Student: The target is an Acidobacteriota DUF4286 domain-containing protein, with this sequence: MLVYEVTVCLQYADEEAFRGFMTEAHIPDIVATGCFDQVSFQRLGEKHFRTQYQALHQEDLDRYLTQHAPQFREDFLKHFPGETEVERQVWTIEQSWS
The starting antibody Fv is: VH: QVQLVQSGAEVKKPGSSVKVSCKASGGTSSAPVISWVRQAPGQGLEWMGWIYTKGGITNYAQKFQGRVIITADESSNTAYMELNSLKSEDTAVYYCAKSLAYDYDGDELRPTLVFAIWGQGTMVTVSS VL: DIVLTQTPLSLPVSLGDQASISCRSSQSLLDSYGFNVLHWYLQKPGQSPKLLIYKASYRFSGVPDRFSGSGSGTDFTLKISRVEAEDLGVYFCSQDLSTSSVTFGAGTKLELK

Backbone model:
Amino acid sequence: MLVYEVTVCLQYADEEAFRGFMTEAHIPDIVATGCFDQVSFQRLGEKHFRTQYQALHQEDLDRYLTQHAPQFREDFLKHFPGETEVERQVWTIEQSWS
Amino acid sequence: QVQLVQSGAEVKKPGSSVKVSCKASGGTSSAPVISWVRQAPGQGLEWMGWIYTKGGITNYAQKFQGRVIITADESSNTAYMELNSLKSEDTAVYYCAKSLAYDYDGDELRPTLVFAIWGQGTMVTVSS
Amino acid sequence: DIVLTQTPLSLPVSLGDQASISCRSSQSLLDSYGFNVLHWYLQKPGQSPKLLIYKASYRFSGVPDRFSGSGSGTDFTLKISRVEAEDLGVYFCSQDLSTSSVTFGAGTKLELK
Repeated sequence: MLVYEVTVCLQYADEEAFRGFMTEAHIPDIVATGCFDQVSFQRLGEKHFRTQYQALHQEDLDRYLTQHAPQFREDFLKHFPGETEVERQVWTIEQSWS
Repeated sequence: QVQLVQSGAEVKKPGSSVKVSCKASGGTSSAPVISWVRQAPGQGLEWMGWIYTKGGITNYAQKFQGRVIITADESSNTAYMELNSLKSEDTAVYYCAKSLAYDYDGDELRPTLVFAIWGQGTMVTVSS
Repeated sequence: DIVLTQTPLSLPVSLGDQASISCRSSQSLLDSYGFNVLHWYLQKPGQSPKLLIYKASYRFSGVPDRFSGSGSGTDFTLKISRVEAEDLGVYFCSQDLSTSSVTFGAGTKLELK
């Protein structure tokens, strides 16, 4: 299992507009691709957000990154055209407990 | 509010080197992408290069390739610009500037080289 | 490198006038996302430059609405609807189409008649 992690720091963008876009359009549309089995949207204090997309298999993440991610990145940039600092990482889940 | 504070003015001889510092301070003190821009007296602006301070990724203007070295110390939130083999035409005010935005995917860094915050400038005079 | 040509180099005005400054690029500044990556700065005497407009038409935070940017491709305009004393100085356009080559126009000095 893998986690595709996207961290967004807002600089000058409207935080309420960002939250609305992410929760009402962007993340739901990404979930609809079927590439991820769990998704969480998290906040670290003011204007600092993280979305973690869990993929069951490497193939699911690869399909997202090649077939869907370019369009979602373009759509994001058109809504926030230079007001965000974005970092992406991929984590391999070594073990989970429940 | 992030502020960029630069080191003081310097007078240098031709053939020597100068190293200018740029410290990010105030608020949360973050300036992940820093550019260096210079302005000769009565002249326009000239971009020299940028650094991604979190990983040391750099990119230099072709004119300064081989003469400029841009570095950063992440622990002190300080970027540095070193210019070697100084000539009289290098007499200028040197600015550091924070980029408006960036996108980093762990492999490719795409800065938006639009300068939202500028340091106060550092005058470097090259004379014999 | 992409050459930016500003006109006029000097623009004498009276306070309250409308002012218009042109920046022409040697090649299209339209990026792959459909943005025109042309930006405007003001440098007042004795100060560092300050960002006014980015990506042709987006006003930076805190910039008065009397400043507006327009244009696409190779031809861009900065307009000031009513010039105030604090608007005097040198205006620069800039482009960042490539992350390895940022260039600036030579500047337009906005000054009193």
Where do they meet?

Tutor: Along the target strand from Thr84 to Val90, with the loop at Pro81 to Glu83, the helix bearing Arg73 and Leu77, and nearby Gln11 and Tyr12. HC and LC denote the antibody's heavy and light chains, each numbered sequentially. All structures and outcomes here are computed predictions, with no binding measured.

Student: The opening round pairs HC A101T with HC Y102K. What happens?

Tutor: In CDR-H3, Ala101 rests against target Gly82. Tyr102 packs along target Glu85 and Glu87, hydrogen bonds to Glu87, and pairs its backbone with Val86. The variant ranks far lower than the start, with no reliable pose. Lysine complements glutamate in charge but may not replace a ring's packing, and threonine could crowd the loop.

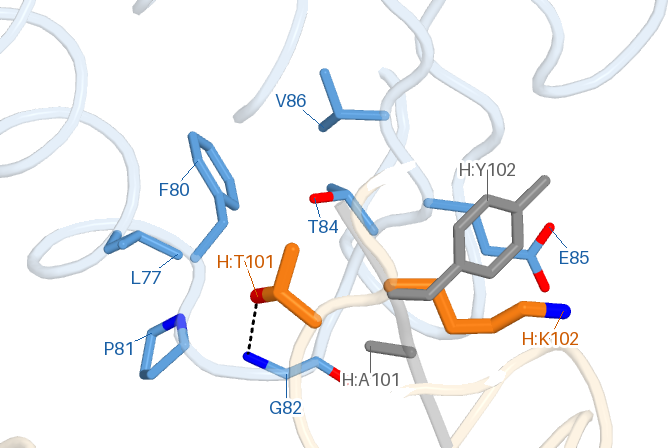
HC A101T and Y102K near target Gly82, Glu85 and Val86, with old side chains gray, new ones orange and target residues blue. Dashes in these pictures mark polar contacts in a single prediction; only those that persist from model to model count as bonds in the text.

Student: What about HC K98T with LC F35E and Y54V?

Tutor: HC Lys98 hydrogen bonds to target Gln11 and forms a salt bridge with Glu85. LC Phe35 covers target Leu77, Lys78 and Pro81, while framework LC Tyr54 packs against and hydrogen bonds to Glu83. This ranks far lower too, and its placement is uncertain. Losing a charge pair and both rings probably removes too much support.

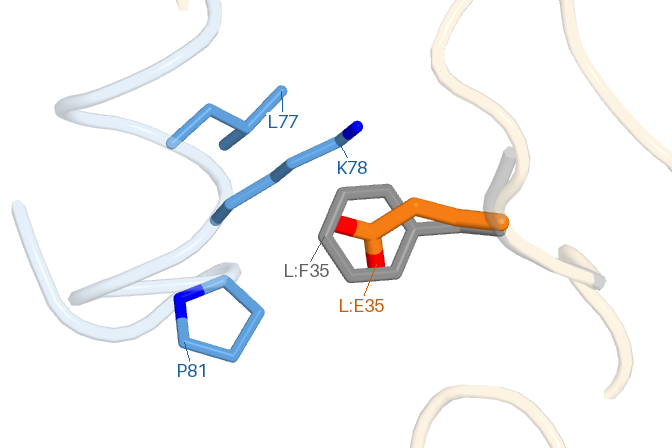
LC F35E, overlaid on the earlier pose, beside target Leu77, Lys78 and Pro81.

Student: And HC Y104R with D105R?

Tutor: Tyr104 pairs its backbone with target Val86 and Arg88, and Asp105 grazes Arg73 and Arg88. The pair ranks much lower. Arg104 keeps the Arg88 bond and touches Gln89 but loses Val86, while Arg105 reaches target Asp62 and Val90. Positive charge near the target's arginines may displace the loop.

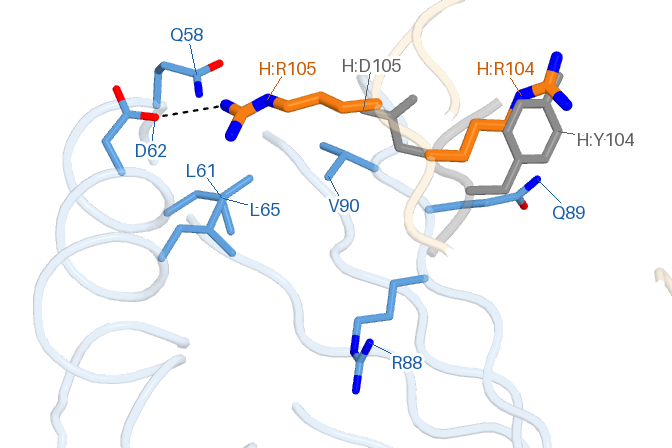
HC Y104R and D105R near target Asp62, Arg88, Gln89 and Val90, with the old binder overlaid on the new pose.

Student: How do HC Y52K, HC A116W and LC F35M fare?

Tutor: HC Tyr52 hydrogen bonds to target Glu87, HC Ala116 brushes Tyr12, and LC Phe35 covers the Leu77 patch. Together they rank far lower, without a dependable pose. Tryptophan may be too bulky, or methionine too flexible, but the effects cannot be separated.

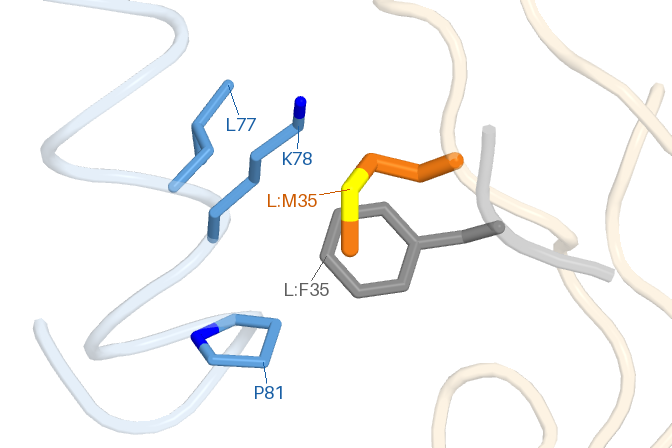
LC F35M beside target Leu77, Lys78 and Pro81.

Student: Suppose we make HC A31Y and D103E.

Tutor: Ala31 has no stable contact, while Asp103 touches target Val86 and forms a salt bridge with Arg88. This ranks higher and becomes the parent sequence. Glu103 keeps the bridge, and Tyr31 only grazes target Glu87. HC Thr28 gains hydrogen bonds to target Leu10, Gln11 and His48, although HC Pro32 and Lys54 lose their packing and salt bridge, respectively. The gain may come from CDR-H1 settling differently.

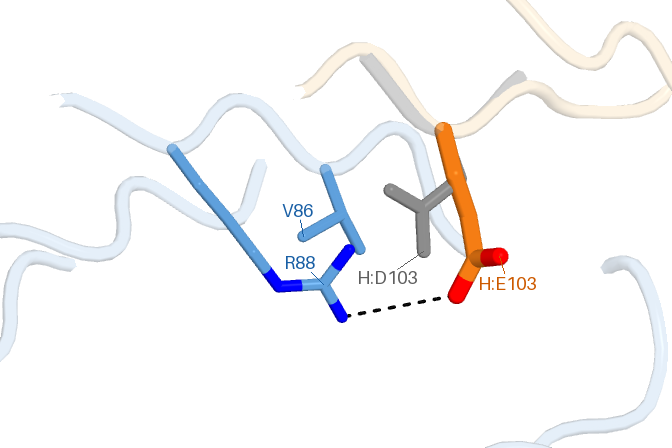
HC D103E with target Val86 and Arg88.

Student: What follows from HC Y102K, D105Q and A116M?

Tutor: Tyr102 still lies along the target strand, Asp105 skims Arg88, and Ala116 now packs against Tyr12. The result ranks well below the parent sequence, a large drop with no trustworthy pose. Lys102 recurs, so suspicion falls there, though it is never tested alone.

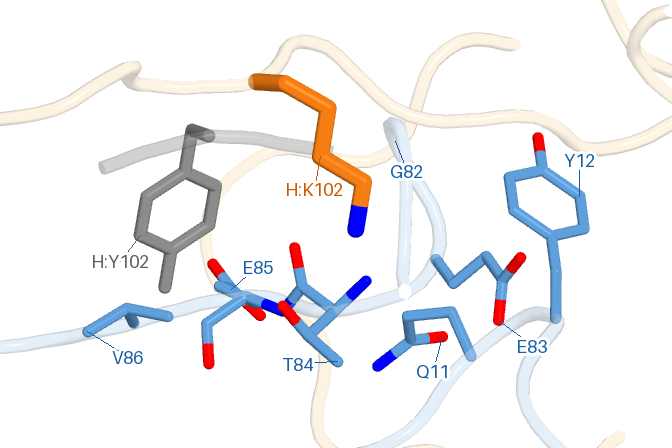
HC Y102K near target Thr84, Glu85 and Val86.

Student: Take HC T28S and Y104I, plus LC F60Y.

Tutor: HC Thr28 holds its new hydrogen bonds and touches target Lys47, HC Tyr104 pairs with the strand, and LC Phe60 leans on Tyr12. The variant ranks far lower. Ile104 preserves the backbone pairing, Tyr60 adds a hydrogen bond to target Tyr12, and HC Asp105 gains a bridge to Arg73. However, Ser28 loses steady contact, and HC Ser29 and Tyr52 lose hydrogen bonds. Threonine's methyl group may help seat CDR-H1.

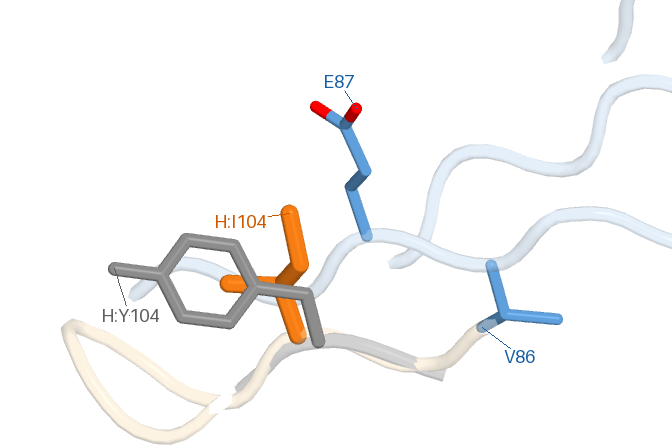
HC Y104I against target Val86 and Glu87.

Student: What of HC Y102I with LC Y58F?

Tutor: HC Tyr102 spans target Glu85 to Glu87, and LC Tyr58 packs against Pro81. Again the design ranks much lower, with no settled pose. Phenylalanine keeps its ring, so branched isoleucine seems the likelier cause.

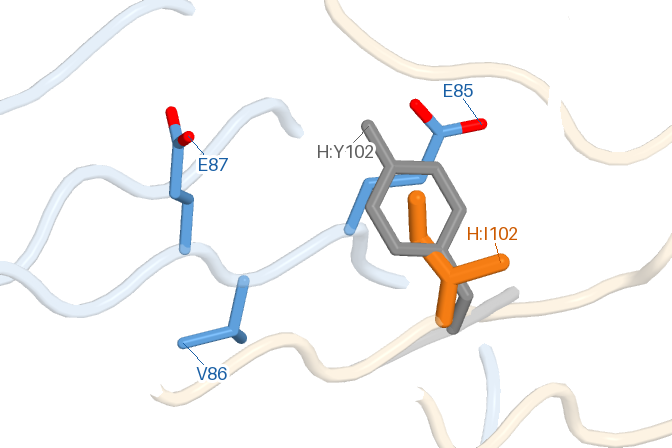
HC Y102I beside target Glu85, Val86 and Glu87.

Student: And HC Y102H with E103F?

Tutor: Tyr102 has those same contacts, and Glu103 bridges to target Arg88. These mutations rank far lower. His102 keeps the hydrogen bonds to target Val86 and Glu87 but no longer packs on Glu87. Phe103 lies against Arg73 and Arg88 without offsetting their charge, and HC Thr28 loses its bonds to Leu10 and His48. The smaller ring and missing acid could both matter.

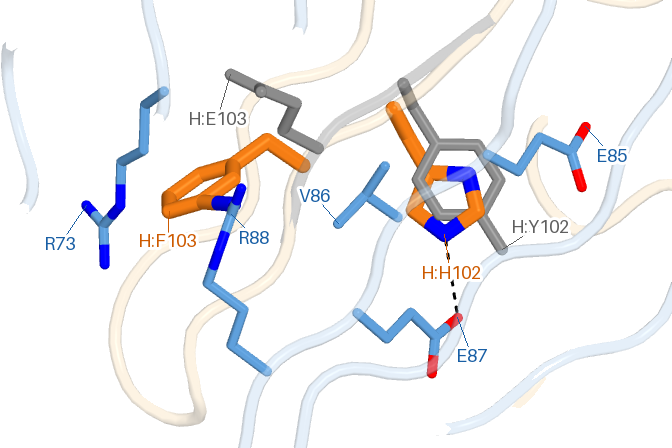
HC Y102H and E103F with target Arg73 and Glu85 through Arg88.

Student: How about HC S29R and S30G with LC F60M?

Tutor: HC Ser29 hydrogen bonds to target Gln11 and Glu85, HC Ser30 lightly touches His48 and Glu85, and LC Phe60 contacts Tyr12. This one ranks lower, though less drastically. Arg29 touches target Cys9 and bridges to Glu85, Gly30 makes no steady contact, and Met60 stays on Tyr12. HC Lys54 regains Glu87, but HC Thr28 loses its hydrogen bonds, which may outweigh the new salt bridges.

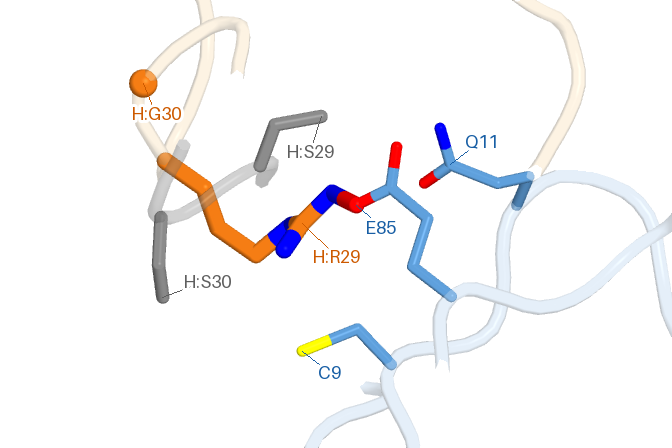
HC S29R and S30G near target Cys9, Gln11 and Glu85, with the old binder overlaid on the new pose.

Student: What do HC S30N and Y102V do?

Tutor: Ser30 sits lightly by target His48 and Glu85, and Tyr102 covers the strand. They rank far lower, leaving the pose unresolved. Valine, like isoleucine, may lack the flat surface this spot needs.

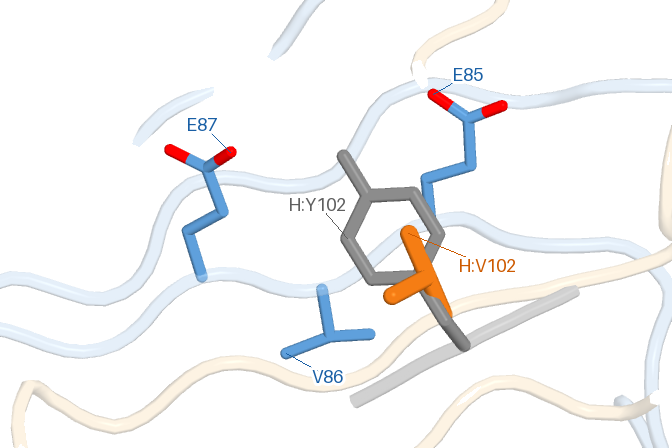
HC Y102V beside target Glu85, Val86 and Glu87.

Student: Consider HC K54Y with LC Y54Q.

Tutor: HC Lys54 only grazes target Glu87, while LC Tyr54 hydrogen bonds to Glu83. The combination ranks much lower, and the pose shifts. The new HC tyrosine finds no stable partner, and the LC glutamine just brushes target Leu77 and Gly82. HC Leu100 and Tyr102 now pair with target Val86 and Arg88, and HC Thr28 loses bonds. LC Tyr54 may help keep the strands in register.

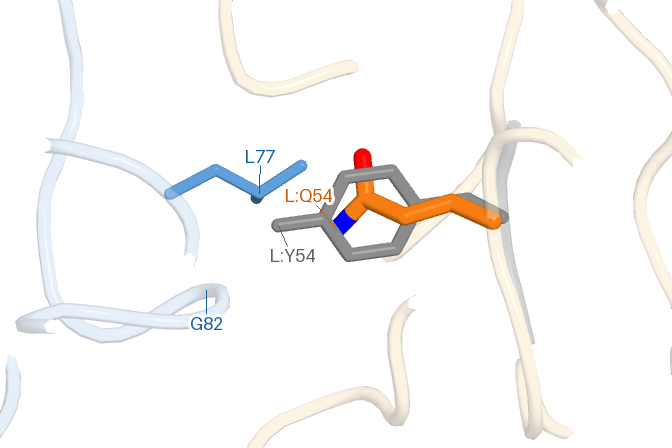
LC Y54Q near target Leu77 and Gly82, with the old binder overlaid on the new pose.

Student: And HC K98S with L100N?

Tutor: Lys98 engages target Gln11 and Glu85, and Leu100 packs against Tyr12 and Gly82. The variant ranks far lower and cannot be placed with confidence. Serine presumably misses the salt bridge, while asparagine offers little hydrophobic surface.

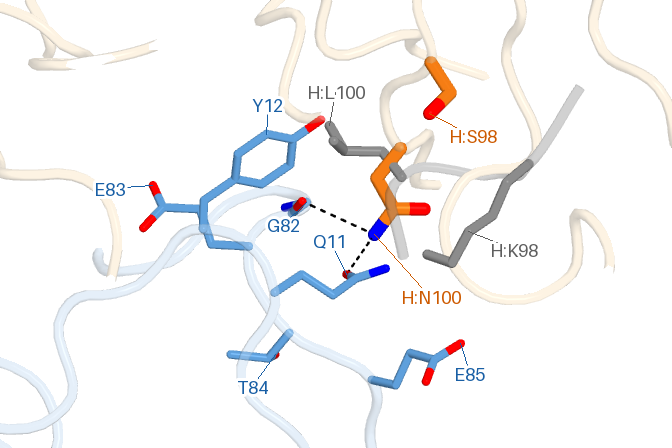
HC K98S and L100N near target Gln11, Tyr12, Gly82 and Glu85.

Student: What comes of LC Y33F and K55E?

Tutor: Tyr33 packs against target Glu74 and Leu77, and Lys55 skims Leu77, Pro81 and Gly82. Their replacements rank far lower, with no clear pose. Such light contacts explain little, though glutamate might be repelled by target Glu83.

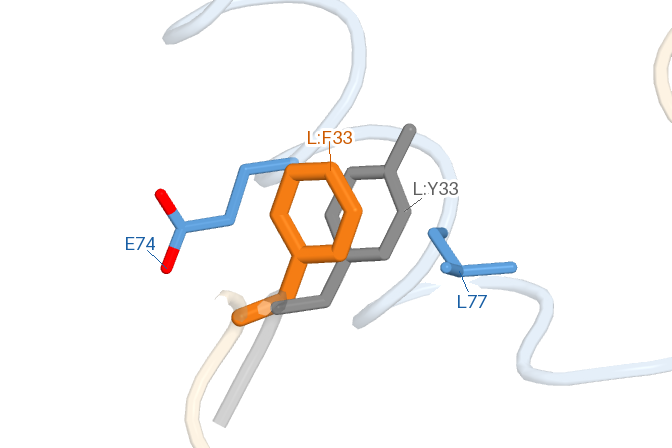
LC Y33F, overlaid on the earlier pose, beside target Glu74 and Leu77.

Student: Now HC Y102W and G106Y with LC Y33D?

Tutor: HC Tyr102 covers target Glu85 to Glu87, HC Gly106 grazes Arg88, and LC Tyr33 rests on the helix. This trio ranks higher and becomes the parent sequence. Trp102 packs along that stretch and pairs its backbone with target Thr84 as well as Val86. Tyr106 pairs with Arg88 and packs from there to Val90, while LC Asp33 bridges to Arg73. HC Ser30 and Leu100 gain contacts, and HC Thr28 and Tyr52 each lose a bond. Longer strand pairing and matched charge plausibly share the credit.

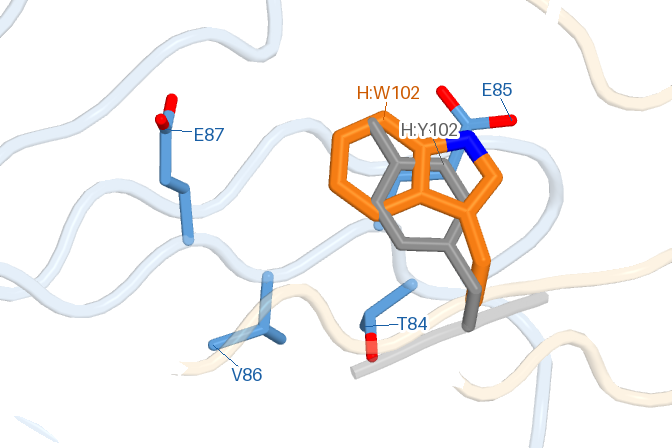
HC Y102W along target Thr84, Glu85, Val86 and Glu87.

Student: What about HC S30R with Y52F?

Tutor: Ser30 now touches target Cys9 and hydrogen bonds to Glu85, while Tyr52 has no steady contact. The pair ranks higher, giving a new parent sequence. Arg30 packs against target His48 and bridges to Glu87, and Phe52 still has no stable partner. HC Thr28 recovers target Leu10 and Lys47, and HC Lys54 bridges to Glu87. Positive charge probably suits this acidic patch, though Phe52 could help indirectly.

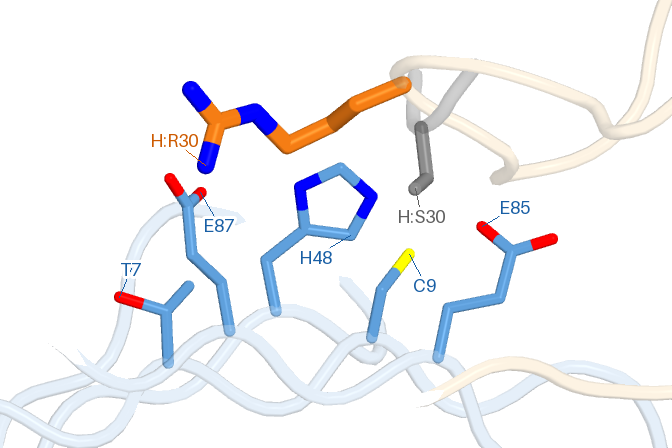
HC S30R near target Cys9, His48, Glu85 and Glu87.

Student: And HC E103P with LC R59I?

Tutor: HC Glu103 now bridges target Arg73 and Arg88, whereas LC Arg59 hardly reaches Glu83. This ranks far lower, and no convincing pose emerges. Proline removes the charge and constrains the backbone, which likely disturbs the strand pairing.

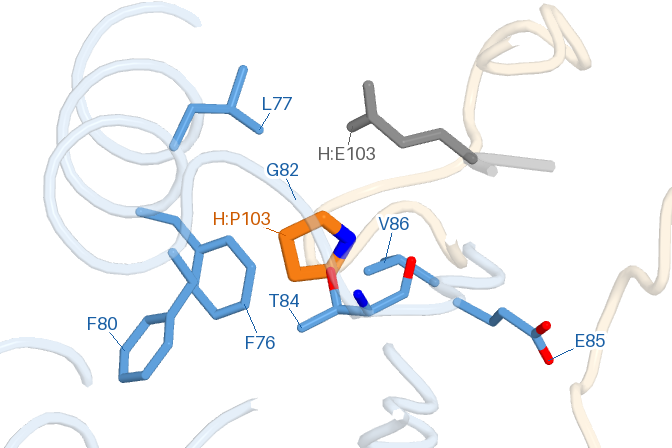
HC E103P, overlaid on the earlier pose, near target Leu77, Thr84, Glu85 and Val86.

Student: Which design is best overall?

Tutor: The one carrying HC S30R, A31Y, Y52F, Y102W, D103E and G106Y with LC Y33D. It ranks far higher than the start and has a confidently predicted interface: VH: QVQLVQSGAEVKKPGSSVKVSCKASGGTSRYPVISWVRQAPGQGLEWMGWIFTKGGITNYAQKFQGRVIITADESSNTAYMELNSLKSEDTAVYYCAKSLAWEYDYDELRPTLVFAIWGQGTMVTVSS VL: DIVLTQTPLSLPVSLGDQASISCRSSQSLLDSDGFNVLHWYLQKPGQSPKLLIYKASYRFSGVPDRFSGSGSGTDFTLKISRVEAEDLGVYFCSQDLSTSSVTFGAGTKLELK

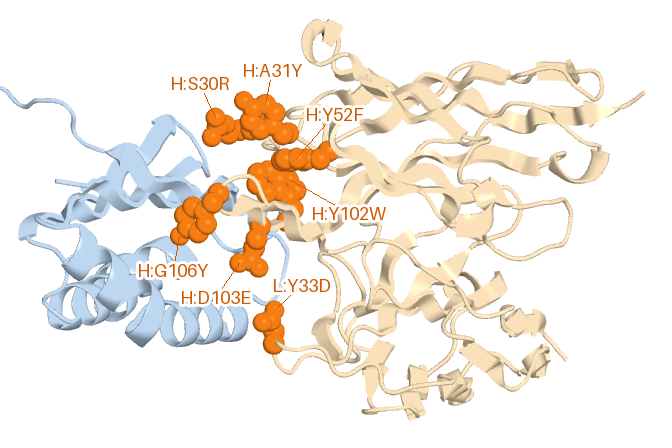
The final complex, target pale blue and binder pale orange, with mutated side chains as orange spheres.

Student: So what does this target want?

Tutor: The predictions favor a CDR-H3 that pairs its backbone with target Thr84, Val86 and Arg88, with a large aromatic at HC 102 and tyrosines at HC 104 and 106. They favor positive side chains at HC 30, 54 and 98 facing target Glu85 and Glu87, and acids at HC 103, HC 105 and LC 33 facing Arg73 and Arg88. Around these, HC Thr28 supplies hydrogen bonds, HC Leu100 and LC Phe60 cover target Tyr12, and LC Phe35, Tyr54 and Tyr58 enclose Pro81.

Since mutations always come in groups, individual preferences remain inferences. The predictions argue against non-aromatic residues at HC 102, losing the acid at HC 103, arginines at HC 104 and 105, shortening HC Lys98, and stripping the rings from LC 35 and 54.